Client: How can a helical minibinder cover a site where greasy side chains, charged groups and exposed loop backbone sit close together? The target is a PX domain-containing protein from Eleutherozoa.

The target sequence is: MASKLRKIACDVSIDDPVSSTDESELGSEDIDLQFTGRLSFRSSALLGNDGDLSADDEDSDGEVRRGATGDASRRKASNADSVGSVHSLQVGSKANKFHPGRTIFEVVSAKTMRDGNNRFVLYTVAVLRTIKSDTSQATIERRYSDFHKLNGSLRKRFPRIMENIVFPRKTLTGNFKHDFIAERSRAFETFLTSIYKYECIRLSEEYQDFFYNHDLRIAYRYMARGDFQESVPFLQNTLHLQEKMLGSEHPDTARTQCALIVAYMSLEEGEAHVHGYAEAAWDTIGKDETNPFLLPLLQILIGIRWRLQLDKRELESRLTRYVKQEMAGPVKMPTLEDLVMQCLSHM

The starting binder is: SKKIEELIEEIEEEFEEYMEQFEARFKRFEARMKRKMERDDDDDDDDDGKGKEKYDRRLEVFFKWNFKDFQFFLKIAAIRLMNAMEKEEKKEE

This is the structural model for those sequences.
Amino acid sequence: MASKLRKIACDVSIDDPVSSTDESELGSEDIDLQFTGRLSFRSSALLGNDGDLSADDEDSDGEVRRGATGDASRRKASNADSVGSVHSLQVGSKANKFHPGRTIFEVVSAKTMRDGNNRFVLYTVAVLRTIKSDTSQATIERRYSDFHKLNGSLRKRFPRIMENIVFPRKTLTGNFKHDFIAERSRAFETFLTSIYKYECIRLSEEYQDFFYNHDLRIAYRYMARGDFQESVPFLQNTLHLQEKMLGSEHPDTARTQCALIVAYMSLEEGEAHVHGYAEAAWDTIGKDETNPFLLPLLQILIGIRWRLQLDKRELESRLTRYVKQEMAGPVKMPTLEDLVMQCLSHM
Amino acid sequence: SKKIEELIEEIEEEFEEYMEQFEARFKRFEARMKRKMERDDDDDDDDDGKGKEKYDRRLEVFFKWNFKDFQFFLKIAAIRLMNAMEKEEKKEE
């Protein structure tokens, strides 16, 4: 085998295969997914919080979303603290393209739930952007104690920011009355809108635990069992939240896109999804020559573009440049799956 | 040329390591498929052969992506060899 490989390697010329030789006369065009409800609903172009949305009338069934909340065993370490000097200058990452004032938090339902003999209200919060390029909707399901924990953690960590932020007080009676639930829902919407304005809060582990780290842990458990199809909804919800809170070019967003690539690579008809997420992740990862995901992602993207008869010359030029710079090192590459599973296992 | 021979030997060692990694990935795929088939053993016996057909298609997906890994290894090796030969040619000038 090894001697045969040596002969093959000596015979392989680095020719750029002509990826455009086919009758690919029809470039697969940019298809606008017109699932838009949100933007057509807001055709008046109002800024943010003017979301007196009649879409709530359609939720008359009060469908229960199974959001078991109150998983309190979360990591307490702040990412800003744990990543010291390496990432401190890139906090806020001068993500000069991310503009945080365009997200709406809306309590779209509230349902009384039981945990043994205890009752509580489970609030479903929809998170939406008001920009045309992001029509996705993400949801979370949280109870008062989840909001209370977030508020307490943020007041301890960011006391100056939080001193002017109102949070609804805990009550012992009347928690299940319609008027009280409605008023508390508005208070939660205001609370989330107020803290969203601060980048240091959006980057905090406490904030991320409240919004999406639980979904990432669920997705990891599914993926570790080989249940890749079941992981997809949790990864997609996480991705939509990260896009709204961190931006589409944030490294964490790109890592979730890589997790979706891994999940779809194991699914029979996943190739189009793999392509879409790989192109999106490359917009972020390709800018950082030290990113450990760079080479596995480059491999996947070159292969996809070759199979789809799309232009891969820039990617191959990037590969050639990378290999020439790393000539002294062995070509050892963890798979994208290995990297994703390693990252998710620490959530 | 001695430098080229050393590079070829290095690439051969890397290929053996790649083959070990490939075997490990295949074992993980088999374990995942075995676990999934055990959960789906009620299986709809009306679909005779559909369980085997689903396994065969997932096997095709596995090899589709892992064959790309092999092609990528060869491409990197070729780039390294061509670069080394260019450097030797410049030394002779």

Consultant: Each surface needs a matching partner, since burying polar groups unpaired costs energy. Every structure and outcome here comes from computation, with nothing measured in a lab.

Client: Would predicted binding be better or worse after E14S, E16A, E17S and K75Y together?

Consultant: Better, so this becomes the current lead. Ser14 adds a hydrogen bond to the target's Val331 backbone, Tyr75 stays against target Leu319, and position 16 remains out of contact. Salt bridges from binder positions 17 and 75 disappear, apparently affordably. The pose shifts, and no edit can be credited alone.

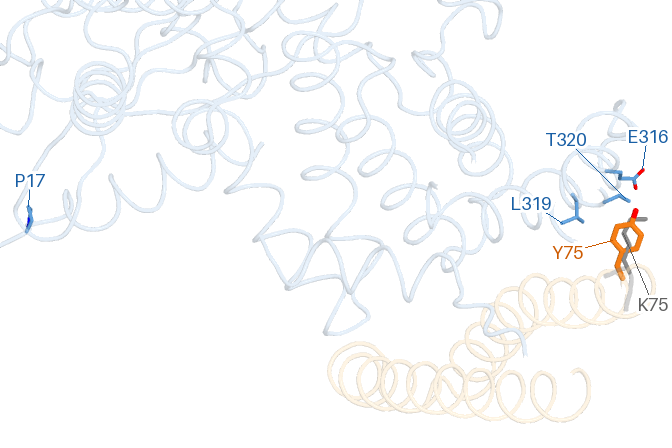
K75Y near target Glu316 and Leu319, with the old side chain gray, the new one orange and target residues blue. Each close-up shows one of several predicted models, with close polar atoms joined by dashes; some don't hold up in repeat predictions, and the text doesn't count them.

Client: Is the R80Q variant predicted to be stronger or weaker than the current lead?

Consultant: Neither, so the lead stays. Like arginine, glutamine touches target Val323 and hydrogen-bonds to the Gly329 backbone, suggesting the charge is dispensable.

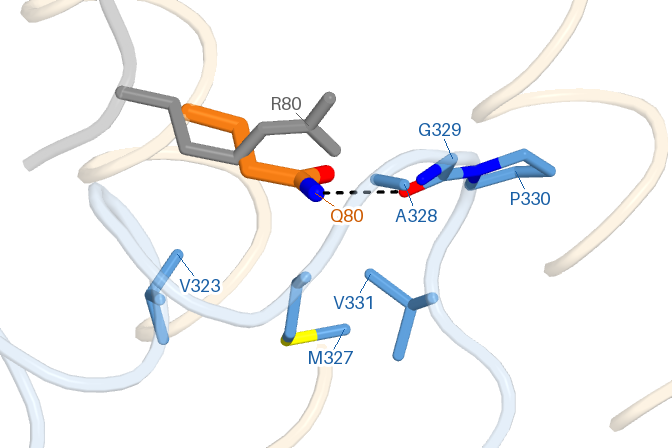
R80Q near target Val323 and Gly329.

Client: How would you tag the prediction for E86Y: better, worse or tie?

Consultant: Worse. Glu86 only grazes target Lys324, and the tyrosine variant has no reliable modelled placement, so contacts cannot explain the loss.

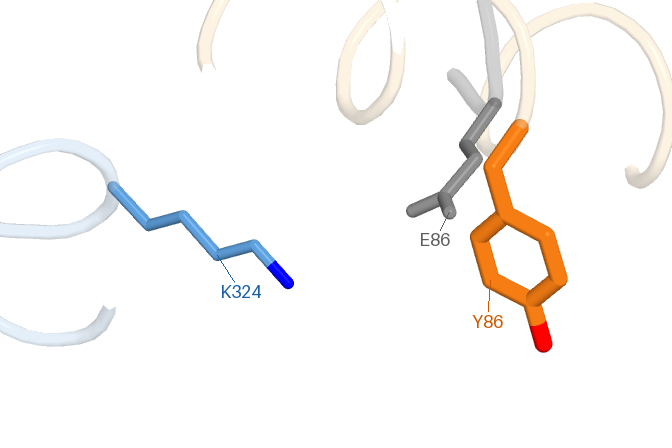
E86Y near target Lys324.

Client: Is modelled binding better after D69N, or not?

Consultant: Better, yes, and it becomes the lead. Asp69 hydrogen-bonds to target Gln299, whereas Asn69 merely brushes Gln299, Met333 and Thr335. The pose shifts, and binder Arg32 gains a salt bridge to target Glu337. A neutral amide may be cheaper to shield from water than a carboxylate.

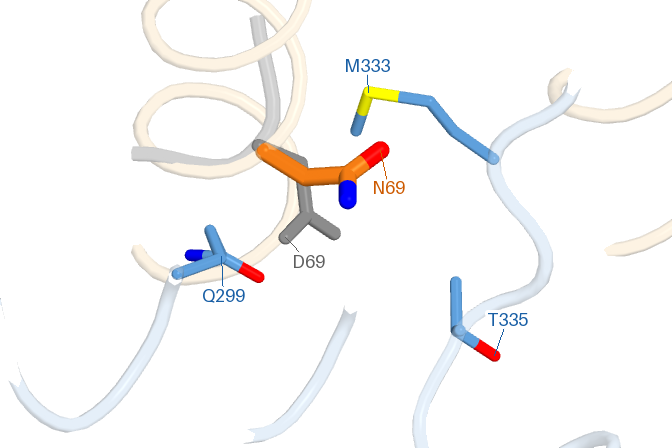
D69N near target Gln299, Met333 and Thr335.

Client: Would K36H, N69Q, Y75L and R80S together improve or weaken predicted binding?

Consultant: Weaken it. His36 gives up the salt bridge to target Asp227, and Ser80 no longer reaches the target's Gly329 backbone or Met327. Gln69 bonds to the target's Met333 backbone and Leu75 retains Leu319, but the pose moves and blame cannot be apportioned.

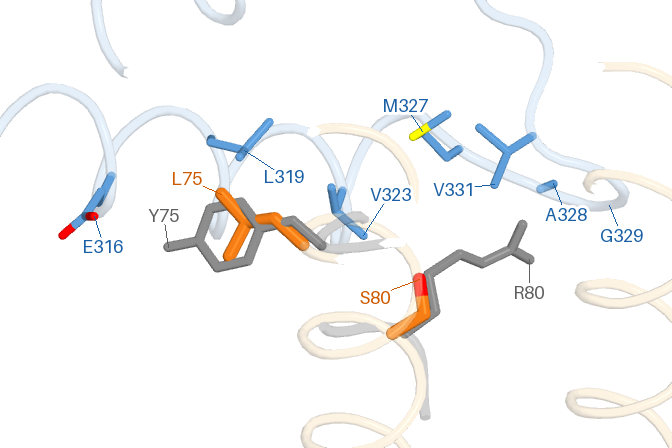
R80S and Y75L near target Leu319, Val323 and Gly329.

Client: Which describes I79M in the predictions, a stronger binder or a weaker one?

Consultant: A weaker one. Methionine keeps target Val323 but trades Leu319 for Thr320 as the pose shifts. Compact, branched isoleucine probably fits this hydrophobic surface better than a flexible chain.

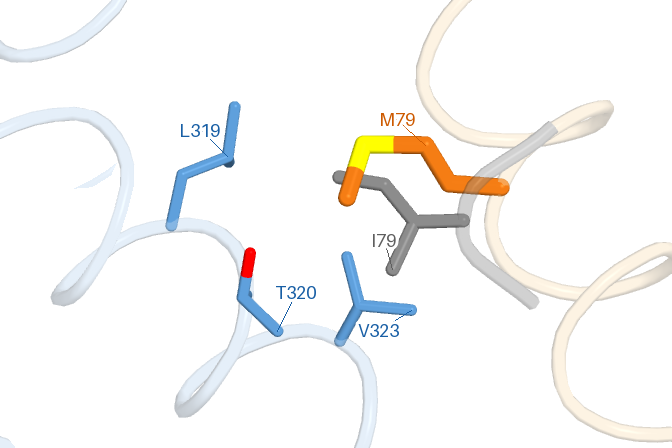
I79M near target Leu319, Thr320 and Val323.

Client: Better, worse or tie for I76L?

Consultant: Worse, as modelled. Ile76 nestles among target Leu295, Val323, Met327, Val331 and Met333. In a shifted pose, leucine gains Leu319 but loses Val323, Met327 and Val331. The residues are isomers, so the branch position seems to matter.

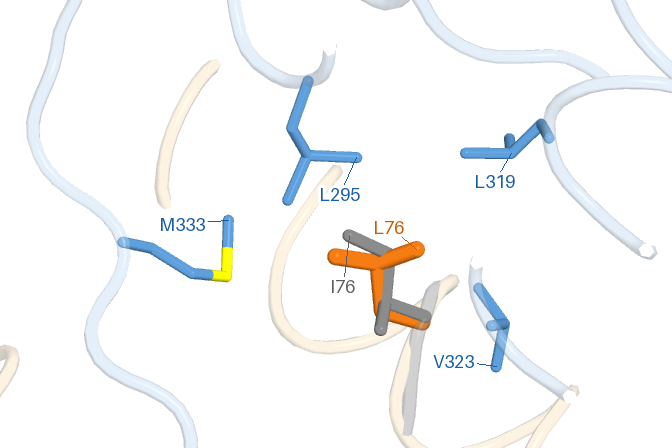
I76L near target Leu295, Leu319, Val323 and Met333, with the old binder overlaid on the new pose.

Client: Is predicted binding better after R39V?

Consultant: Not better; about unchanged, so the lead stays. Arg39 pairs with target Asp227 but also sits near positively charged Arg225. Valine makes no lasting contact, so losing attraction and repulsion together may cancel out.

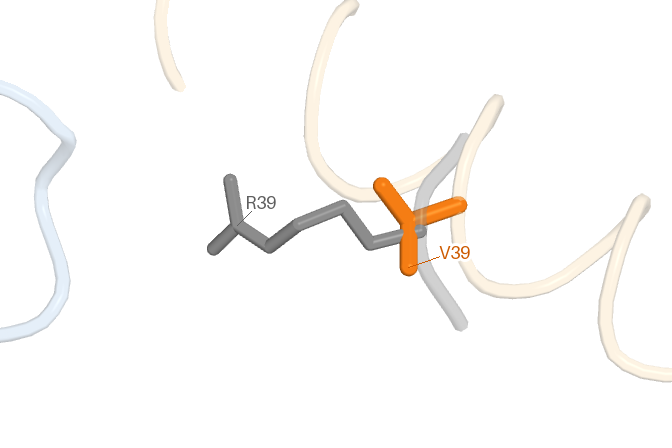
R39V, with the old binder overlaid on the new pose and no target residue close enough to draw.

Client: Would you expect better or worse binding after E10N with L59K?

Consultant: Better, and both carry forward. Glu10 rests against target Gly329, while Asn10 hydrogen-bonds to its backbone. Binder Asn69 also gains a bond to the target's Pro334 backbone. Position 59 makes no steady contact either way, which points toward position 10 without isolating it.

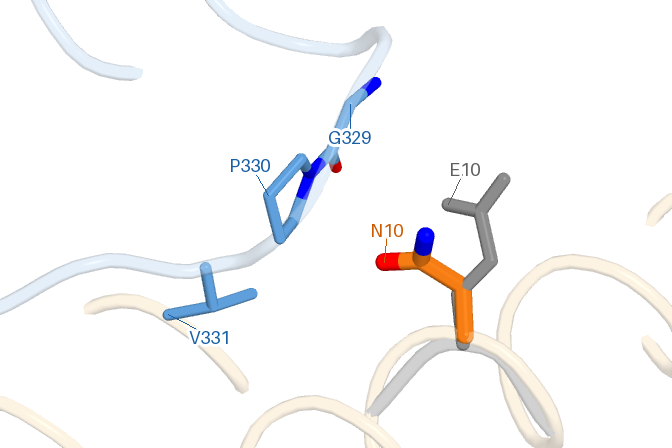
E10N near target Gly329 and Pro330, with the old binder overlaid on the new pose.

Client: Is the variant with I8W, S14I, Q71S and F73W a stronger or weaker predicted binder?

Consultant: A weaker one. Ile14 loses serine's hydrogen bond to the target's Val331 backbone. Trp73 gains target Leu295 and Pro334 but leaves Val331, and in the shifted pose binder Asn10 loses its backbone bond. Positions 8 and 71 make no steady contact. Disturbing this target loop is a plausible cause, though no edit is isolated.

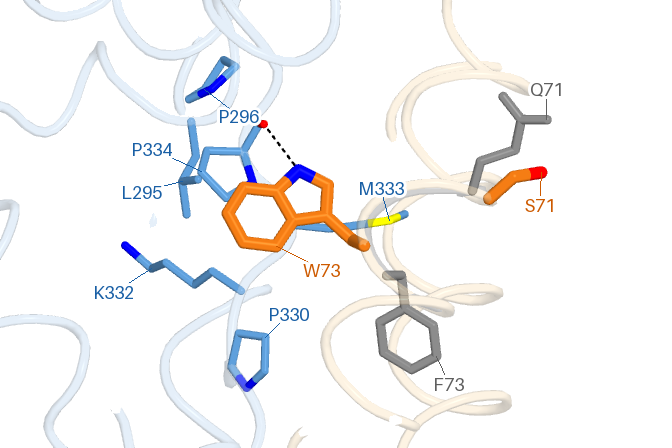
F73W and Q71S near target Leu295, Met333 and Pro334, with the old binder overlaid on the new pose.

Client: Which tag does the prediction give N83L: better, worse or tie?

Consultant: Tie, so it is not kept. Leucine sits more firmly against target Lys324 and Met327 than asparagine, but binder Asn69 loses its bond to target Pro334, perhaps offsetting that.

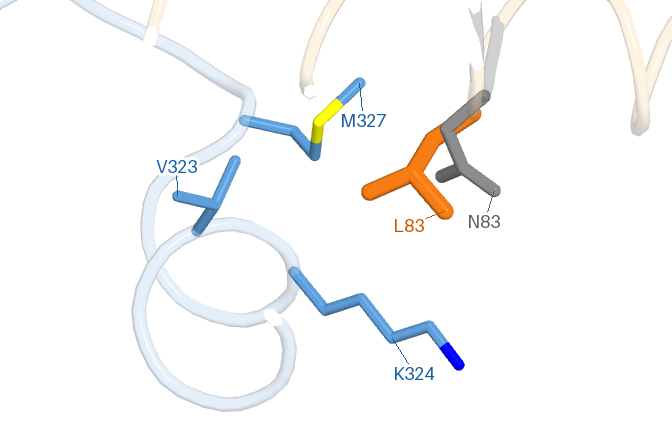
N83L near target Lys324 and Met327, with the old binder overlaid on the new pose.

Client: Is computed binding better after N10L, or not?

Consultant: Better, yes, making it the current lead. Leucine replaces the hydrogen bond with nonpolar contact across target Gly329 and Pro330. Covering the proline ring is probably worth more than a bond that water can also supply.

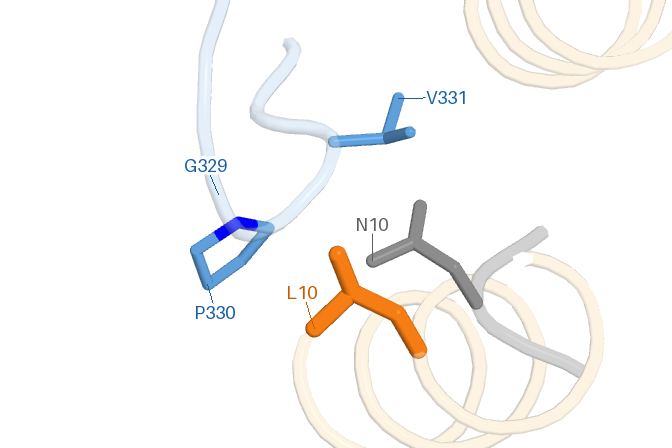
N10L near target Gly329 and Pro330.

Client: Would predicted binding be better or worse after R32Q and W65N?

Consultant: Worse. Both retain their hydrogen bonds to target backbone, at Ala224 and Met265 respectively. However, Gln32 loses the salt bridge to target Glu337, Asn65 loses tryptophan's packing against Met265, and the pose shifts. Either loss could be responsible.

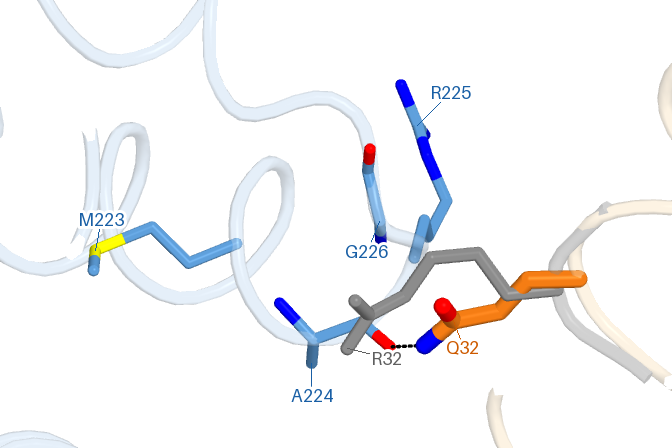
R32Q near target Ala224, Arg225 and Gly226, with the old binder overlaid on the new pose.

Client: Do R25F and K68Y together give a stronger or weaker modelled binder?

Consultant: A weaker one. Tyr68 meets target Trp306 and removes a like-charge pairing with Arg307, but Phe25 forfeits the salt bridge to target Asp338, touching Glu337 instead. The pose also shifts. An aromatic ring probably suits that acidic patch poorly, though the edits are not separated.

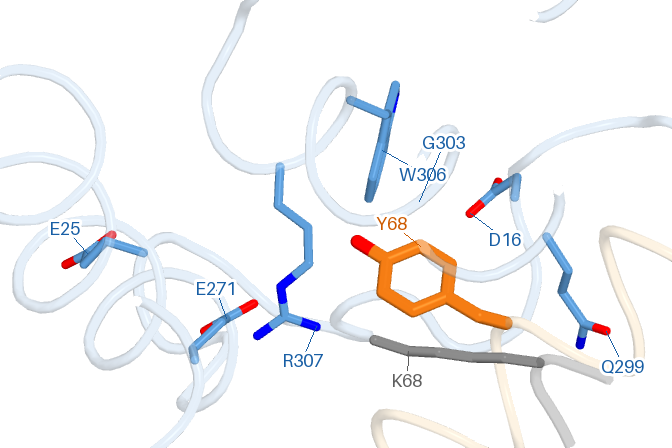
K68Y near target Trp306 and Arg307.

Client: Which design is best overall, and what does this target want?

Consultant: The lead from N10L, predicted to bind far better than the start, with a confidently modelled interface. Relative to the start, it carries E10L, E14S, E16A, E17S, L59K, D69N and K75Y.

Its sequence is: SKKIEELIELIEESFASYMEQFEARFKRFEARMKRKMERDDDDDDDDDGKGKEKYDRRKEVFFKWNFKNFQFFLYIAAIRLMNAMEKEEKKEE

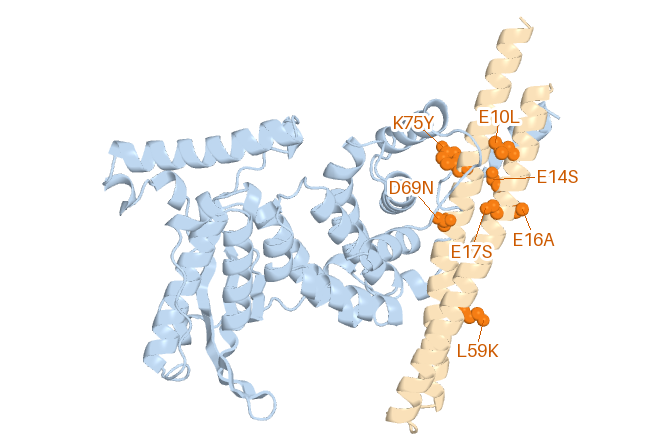
The final complex, with the target pale blue, the binder pale orange and side chains changed from the start as orange spheres.

Consultant: The predictions favor a hydrophobic core of binder Phe72, Phe73, Ile76 and Ile79 over the target surface around Leu319, Val323, Val331 and Met333. Shape matters there, so avoid leucine at 76 and methionine at 79. Around the core, they favor binder Leu10 against the target's Pro330, neutral Asn69 near its Gln299, and a long hydrogen-bond donor at binder position 80.

With support only from combined edits, they also favor keeping binder Ser14, Trp65 and Tyr75, plus positive charges at 25, 32 and 36 facing target Asp338, Glu337 and Asp227. Binder positions 39 and 83 tolerate the substitutions tried, while tyrosine at 86 is best avoided.